# A nanobody against glutaredoxin-related protein: reading the interface one substitution at a time

Target, glutaredoxin-related protein (the sequence may be one domain of it): MYFTVFGKENCPYCVRAKELLQSKMAEFTYKDVLEDEVFFMQMNAWVKDATGRPASTVPQIFLDDRYIGGYTDLAAHFESEKEIVKPDDLDIGEL

Starting nanobody: QVQLVESGGGLVQAGGSLRLSCAASGFTFSTKIMAWYRQAPGKEREWVAAISSDGGTTKYADSVKGRFTISRDNAKNTVYLQMNSLKPEDTAVYYCYVNLFRDYWGQGTQVTVSA

Predicted complex (target, then binder):
Amino acid sequence: MYFTVFGKENCPYCVRAKELLQSKMAEFTYKDVLEDEVFFMQMNAWVKDATGRPASTVPQIFLDDRYIGGYTDLAAHFESEKEIVKPDDLDIGEL
Amino acid sequence: QVQLVESGGGLVQAGGSLRLSCAASGFTFSTKIMAWYRQAPGKEREWVAAISSDGGTTKYADSVKGRFTISRDNAKNTVYLQMNSLKPEDTAVYYCYVNLFRDYWGQGTQVTVSA
Repeated sequence: MYFTVFGKENCPYCVRAKELLQSKMAEFTYKDVLEDEVFFMQMNAWVKDATGRPASTVPQIFLDDRYIGGYTDLAAHFESEKEIVKPDDLDIGEL
Repeated sequence: QVQLVESGGGLVQAGGSLRLSCAASGFTFSTKIMAWYRQAPGKEREWVAAISSDGGTTKYADSVKGRFTISRDNAKNTVYLQMNSLKPEDTAVYYCYVNLFRDYWGQGTQVTVSA
């Protein structure tokens, strides 16, 4: 399980995304899309495949081949994971 | 298993040309962006050229623009780098690259351009 974070310098949400992943001891790579044109092309192609449109913001975050989204989506991903495994999360509805 | 195998490097005089090839296997080549990087002695690896999955978009580092041409043949699972008007500063190991949600690199092919 491996996260890819597309980001840039001077990006507070990119910093927060890295810090969140580090706090969860998650494996990830950080790809600066302004330093490397290949990463910019990859970010846009991957987001277009996931959403139908190229990226308009950073960070853009993937878990293996699954599109997570931006920082707030990453935070929600970890909260959803906690909620799924909580003992009290035995509900009558299916996800 | 993912494999990237570069070939076509060698020694050439300044002003000369070389054509690099990268044979790819172990993934769906026709849907992936491919790129060439290079690493000169004592320097960090740097991007050289990239090509979209269908070949319709190509991008180049400023240092090679107008001299190098990236292309691909999706029927042969191969990406190419045509290098013209070579300069001594183009001397480097050239690497083929793909990202399949992990970075994959070939072993590299040496290009040496003598003055």

Everything here, structures and outcomes alike, was computed rather than measured: the rankings come from a model's own confidence in the interface, not from a binding experiment.

## CDR3 and CDR1 along the target's helix

Trial 1 made a double substitution in CDR3, Y97→S/D103→G (residues are numbered sequentially along each chain), and computed binding went down against the template, the best design so far. The template therefore stayed as it was. In it, binder Y97 packed against target V38, on a helix, while binder D103 formed a salt bridge with target K31, on a strand. The variant had no confidently predicted pose, so its own contacts cannot be read. A likely reason is that serine offers little surface to a valine and glycine has no charge to pair with a lysine, though the trial cannot say which change cost more.

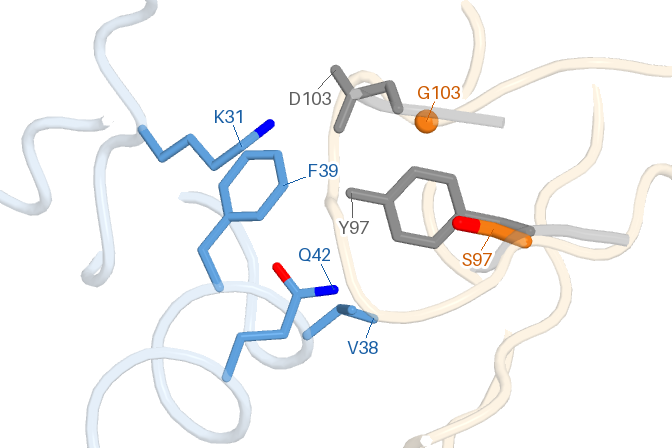
Y97→S/D103→G laid onto the template's pose, with the old side chains in gray, the new ones in orange and target residues K31, V38, F39 and Q42 in blue. In every panel, a dashed line is a polar contact in that particular model; the text goes by what most predictions agree on, which may be fewer bonds.

Trial 2 paired a CDR1 substitution with one in CDR3, A35→N/N99→F. It ranked lower than the template, which was retained. Binder A35 had been a small, nonpolar contact for target V38. Binder N99 had hydrogen-bonded to target Q42 while also lying against Q42 and W46. Again the model could not settle on how the variant docks. The pair put a polar amide where the neighbor is greasy and removed one where the neighbor is polar, which plausibly hurt on both counts, but the two effects were not separated.

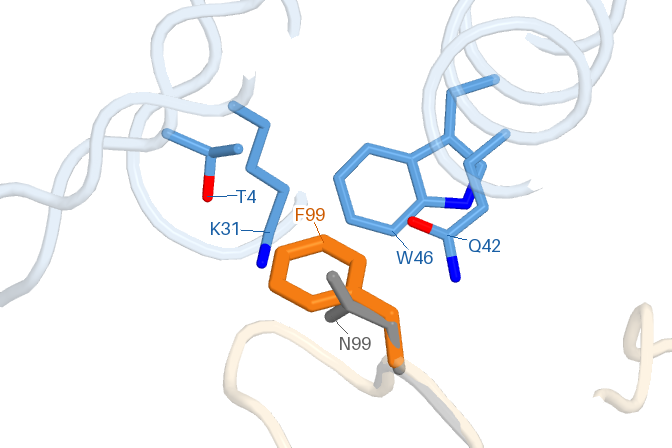
N99→F laid onto the template's pose, near target residues T4, K31, Q42 and W46.

Trial 3 combined K32→E in CDR1 with F101→Y in CDR3. The predicted gain was large, and this variant became the new template. Binder residue 32 had no lasting contact with the target before or after. Residue 101 kept the same neighbors, target W46, D64 and D65, now with a tyrosine ring in place of phenylalanine. Elsewhere, binder Y97 shifted from target V38 to F39. Tyrosine's hydroxyl may suit a site that is part aromatic and part acidic, but the contact pattern hardly changed, and the benefit could equally owe something to K32→E.

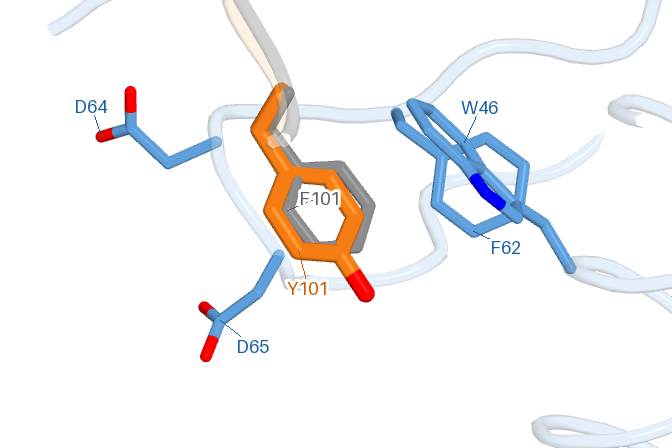
F101→Y beside target residues W46, F62, D64 and D65.

Trial 4 tested I33→Y in CDR1 alone, and the variant underperformed the template by a wide margin in silico, so the substitution was dropped. Binder I33 had packed against target M41 and Q42 on the helix. With tyrosine there, no trustworthy pose emerged. The ring is bulkier than isoleucine and carries a polar hydroxyl, so it may simply not fit a space that an aliphatic side chain fills.

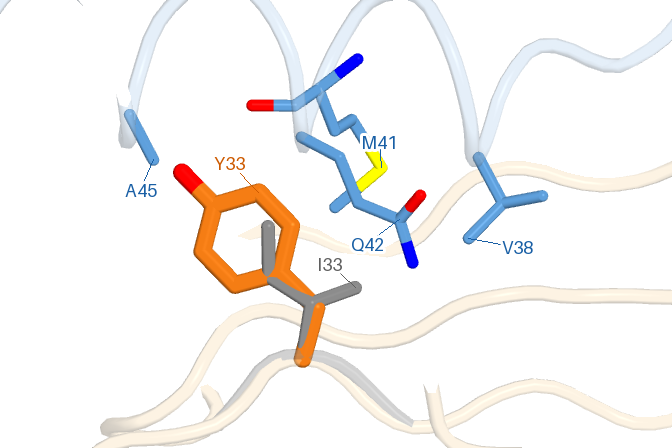
I33→Y laid onto the template's pose, near target residues V38, M41, Q42 and A45.

## CDR2 and its CDR3 neighbors

Trial 5 joined A50→W in CDR2 to Y101→L in CDR3, and computed binding went down sharply. The template carried on unchanged. Binder A50 had sat against target V38 and M41, and binder Y101 against W46, D64 and D65. The model gave no reliable placement for the double variant. Tryptophan is far larger than the alanine it replaced, and leucine lacks tyrosine's aromatic ring and hydroxyl; either could have contributed.

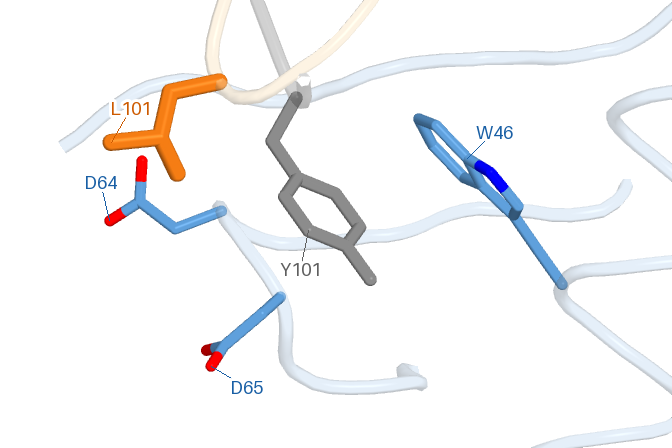
Y101→L laid onto the template's pose, near target residues W46, D64 and D65.

Trial 6 examined I51→Y, also in CDR2, and its rank was essentially level with the template's, so the substitution was not adopted. Residue 51 made only slight contact with target M41, and tyrosine did no more. Around it, binder Y97 moved from target F39 back to V38, and binder A50 lost its contact with V38. A position this peripheral would be expected to tolerate a change of side chain, as it seems to have done here.

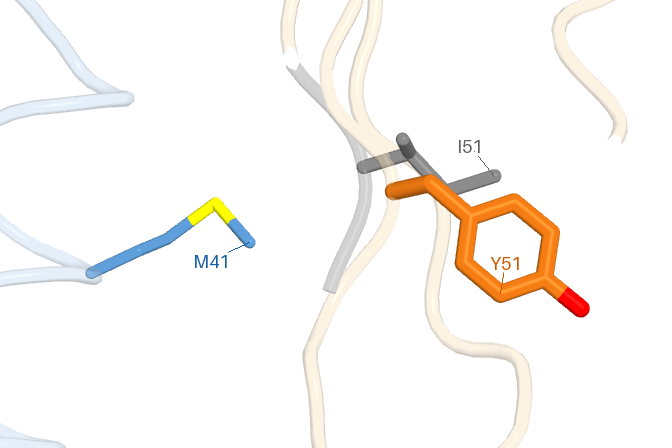
I51→Y beside target residue M41.

Trial 7 changed K59→L in CDR2 together with Y97→G in CDR3, for a large predicted loss; the template held. Binder K59 had lain along target E37 and M41, and binder Y97 against F39. The new pose could not be modelled with confidence. Leucine gives up the positive charge beside an acidic glutamate, and glycine gives up the aromatic ring, so both halves of the pair removed something plausible.

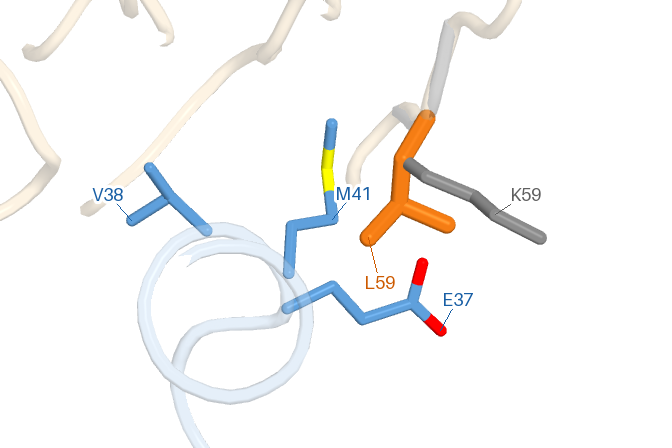
K59→L laid onto the template's pose, near target residues E37, V38 and M41.

Trial 8 returned to the same two positions with K59→Q/Y97→L, and the variant again ranked far lower than the template, which was kept. The starting contacts were those of trial 7, and once more the variant's own could not be read. Glutamine is polar but uncharged, and leucine is greasy but not aromatic. These halfway replacements were apparently not enough, although neither was tried alone.

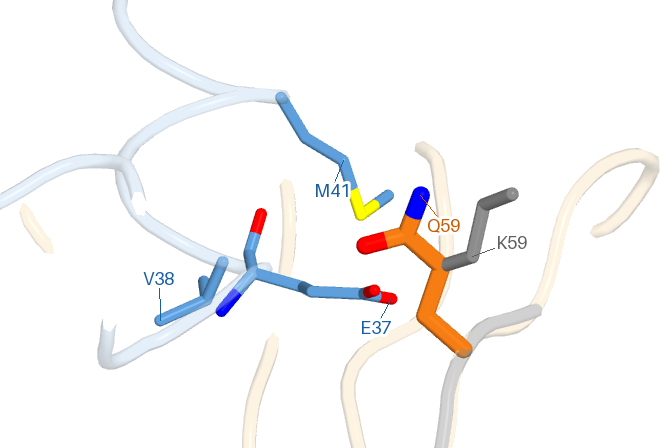
K59→Q laid onto the template's pose, near target residues E37, V38 and M41.

Trial 9 put K59→R in CDR2 with Y101→F in CDR3, and it underperformed badly in silico, leaving the template in place. The binder's charge at 59 was preserved, as was the ring at 101 facing target W46, D64 and D65, yet confidence in the pose collapsed. Losing the hydroxyl at 101 is one candidate, in keeping with the gain in trial 3. Arginine's different shape beside target E37 and M41 is another, and the pair cannot tell them apart.

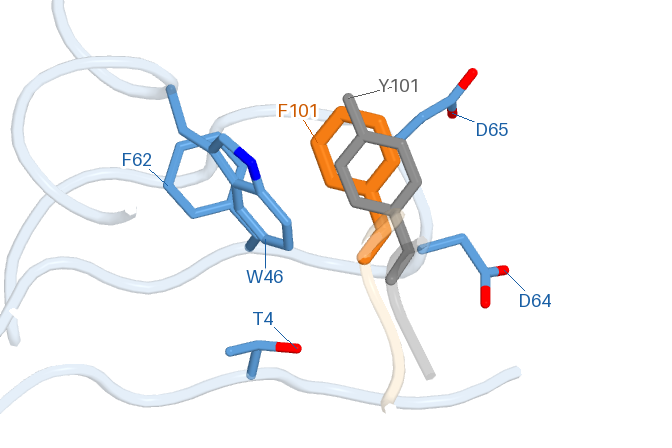
Y101→F near target residues T4, W46, F62, D64 and D65.

Trial 10 made one substitution, T58→I in CDR2, and computed binding went up; the variant became the new template. Neither threonine nor isoleucine at 58 had a lasting contact with the target. Binder Y97 moved from target F39 to V38, and binder A50 let go of V38 but kept M41. The same shuffle accompanied the neutral result of trial 6, so it does not account for the improvement, and the contacts offer no other explanation.

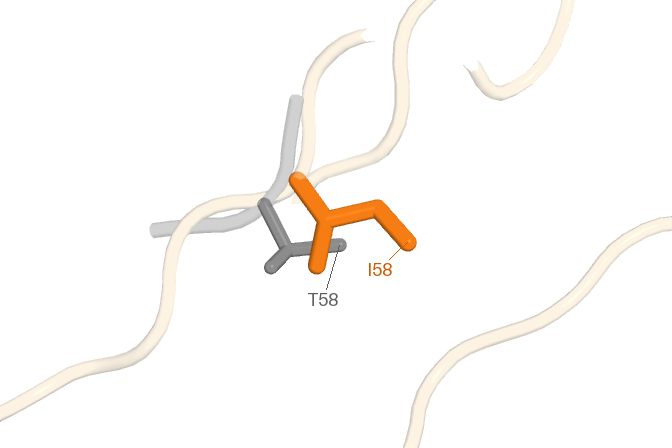
T58→I, with no target residue close enough to be drawn.

Trial 11 tried A50→S in CDR2, a very small change on paper, and the predicted loss was large. The template was not replaced. Binder A50 had been packed against target M41, and the serine variant had no dependable pose. Serine is close to alanine in size but adds a polar hydroxyl, which may be poorly matched to methionine's nonpolar side chain.

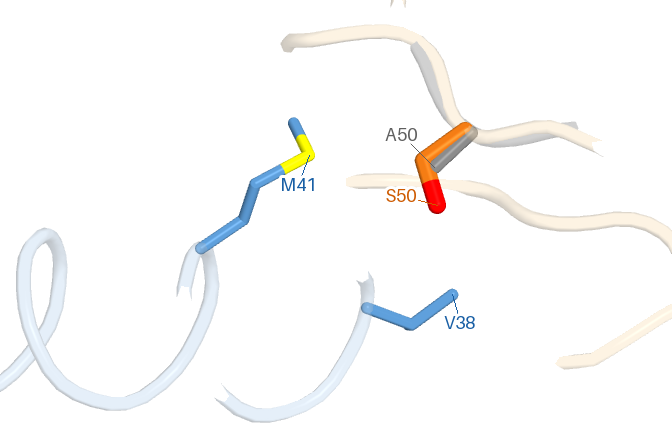
A50→S laid onto the template's pose, near target residues V38 and M41.

## CDR3 and CDR1 from Y2 to W46

Trial 12 replaced R102→K in CDR3, and the variant ranked far lower than the template, which stayed. Binder R102 had packed against target Y2. Lysine keeps the positive charge, yet the model lost its confident pose, so charge alone was evidently not sufficient. Arginine's flat, broad end group can lie against an aromatic ring in a way lysine's cannot, which may be the difference.

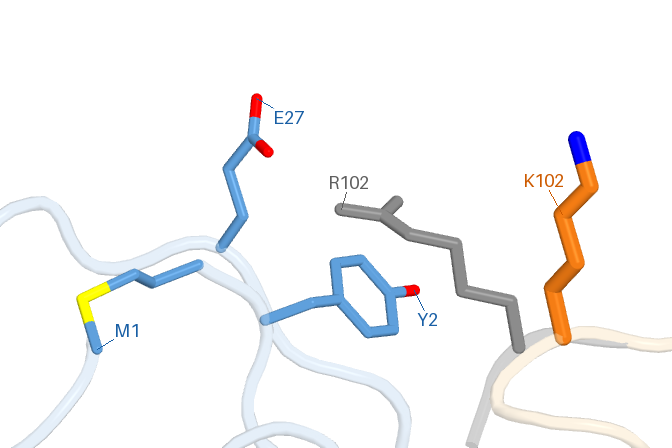
R102→K near target residues M1, Y2 and E27.

Trial 13 combined I33→L in CDR1 with S52→T in CDR2. It outperformed the template in silico and took its place. Binder residue 33 still packed against target M41 but no longer touched Q42, and residue 52 only grazed M41, as before. Binder N99 also lost its hydrogen bond to Q42. On contacts alone one would not have expected a gain, so its source is unclear; what can be said is that leucine preserved the nonpolar contact with methionine.

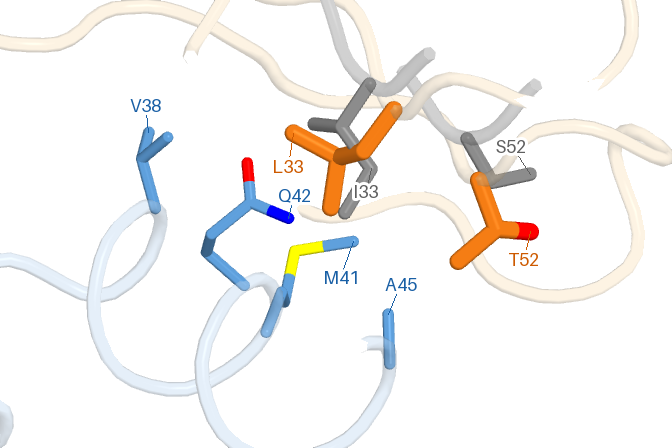
I33→L/S52→T near target residues V38, M41, Q42 and A45.

Trial 14 swapped Y101→I in CDR3, and computed binding went down, so the template was left alone. Here the pose could be read. The binder's isoleucine still touched target D64 and D65 but lost W46, and neighboring binder R102 lost its salt bridge with D64. New hydrogen bonds appeared, from binder Y97 to target K31 and Q42 and from binder N99 to Q42, without rescuing the ranking. The simplest inference is that an aromatic side chain suits the tryptophan better than a branched aliphatic one.

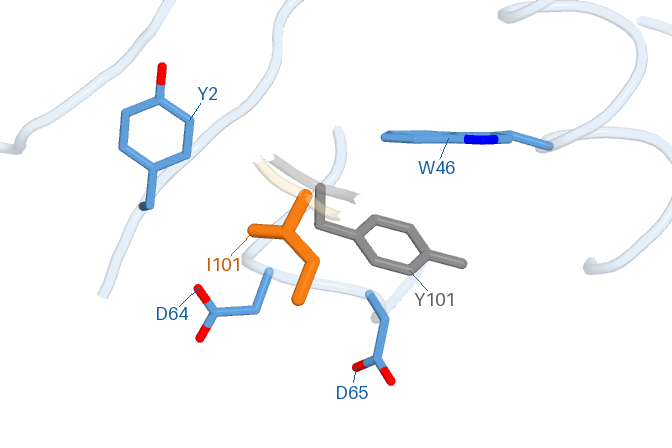
Y101→I near target residues Y2, W46, D64 and D65.

Trial 15 revisited CDR1 with L33→Y, and the predicted loss was again large; the template survived. Binder L33 had packed against target M41, and tyrosine left no confident arrangement. This matches trial 4, where tyrosine replaced isoleucine, and supports the view that the site is poorly suited to a large, partly polar ring.

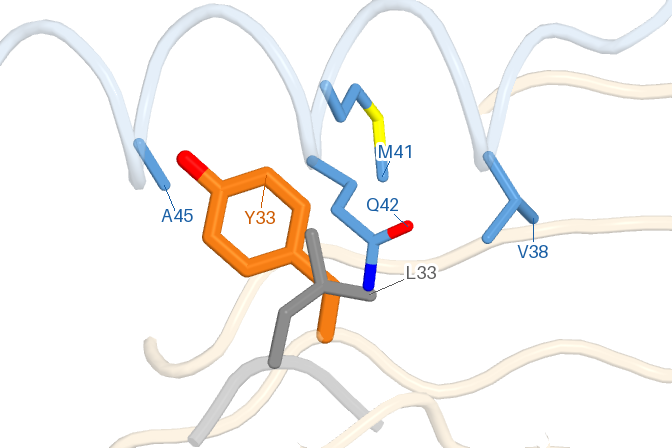
L33→Y near target residues V38, M41, Q42 and A45.

Trial 16 kept that tyrosine and trimmed its CDR1 neighbor, L33→Y/A35→G, and it too ranked far below the template, which stood. Binder A35 had packed against target V38. If crowding was the problem at 33, the space freed by glycine did not cure it, and glycine also removed the small nonpolar contact with valine.

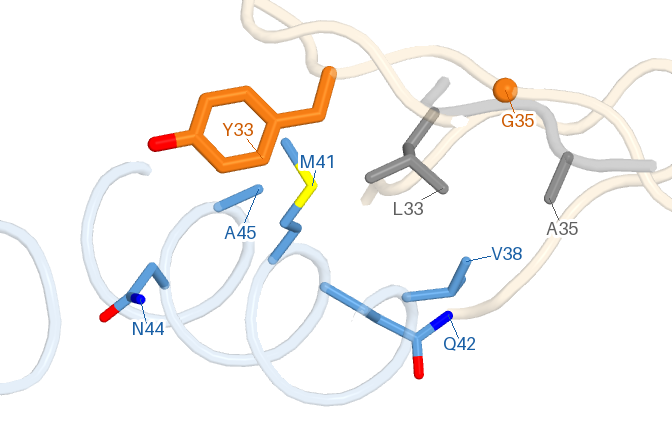
L33→Y/A35→G near target residues V38, M41, Q42, N44 and A45.

## The assembled interface

The best design overall was the one from trial 13, carrying K32→E, I33→L, S52→T, T58→I and F101→Y. It ranked far higher than the starting nanobody, with a confidently predicted interface.

Final design: QVQLVESGGGLVQAGGSLRLSCAASGFTFSTELMAWYRQAPGKEREWVAAITSDGGTIKYADSVKGRFTISRDNAKNTVYLQMNSLKPEDTAVYYCYVNLYRDYWGQGTQVTVSA

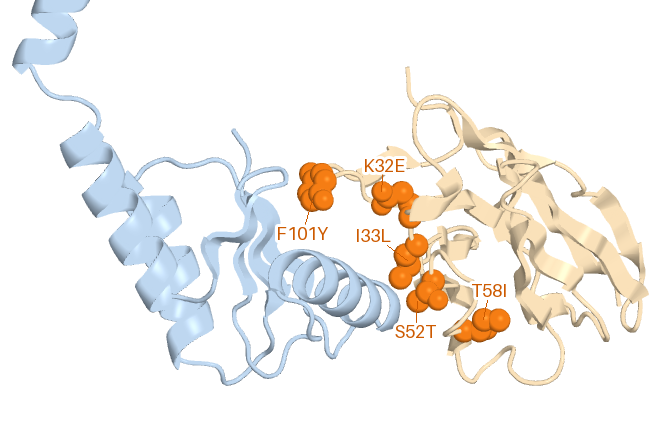
The whole final complex, with the target in pale blue, the binder in pale orange and the side chains that differ from the start as orange spheres.

## What this target wants from a binder

The predictions favor a snug, nonpolar center over target V38 and M41. At binder position 33 they favor leucine or isoleucine and count clearly against tyrosine. At 50 they favor alanine: serine failed alone, and tryptophan failed in a pair. Alanine also looks best at 35, though its replacements were only tested in company.

Around that center, the ring at 101 should face target W46, with D64 and D65 alongside. Tyrosine is the favored choice; isoleucine was worse alone, while the cases against leucine and phenylalanine rest on pairs. Arginine at 102, near target Y2 and D64, should not be exchanged for lysine. Keeping Y97 against V38, N99 near Q42 and W46, K59 beside E37 and M41, and D103 paired with K31 is the cautious course, since every replacement there came with a second change and lost.

Framework residues Y37 and W47, which contact D36, E37 and V38, were never varied. Finally, not every predicted gain came from a visible contact: isoleucine at 58 helped without touching the target, and glutamate at 32 and threonine at 52 arrived within successful pairs, so their own worth remains open.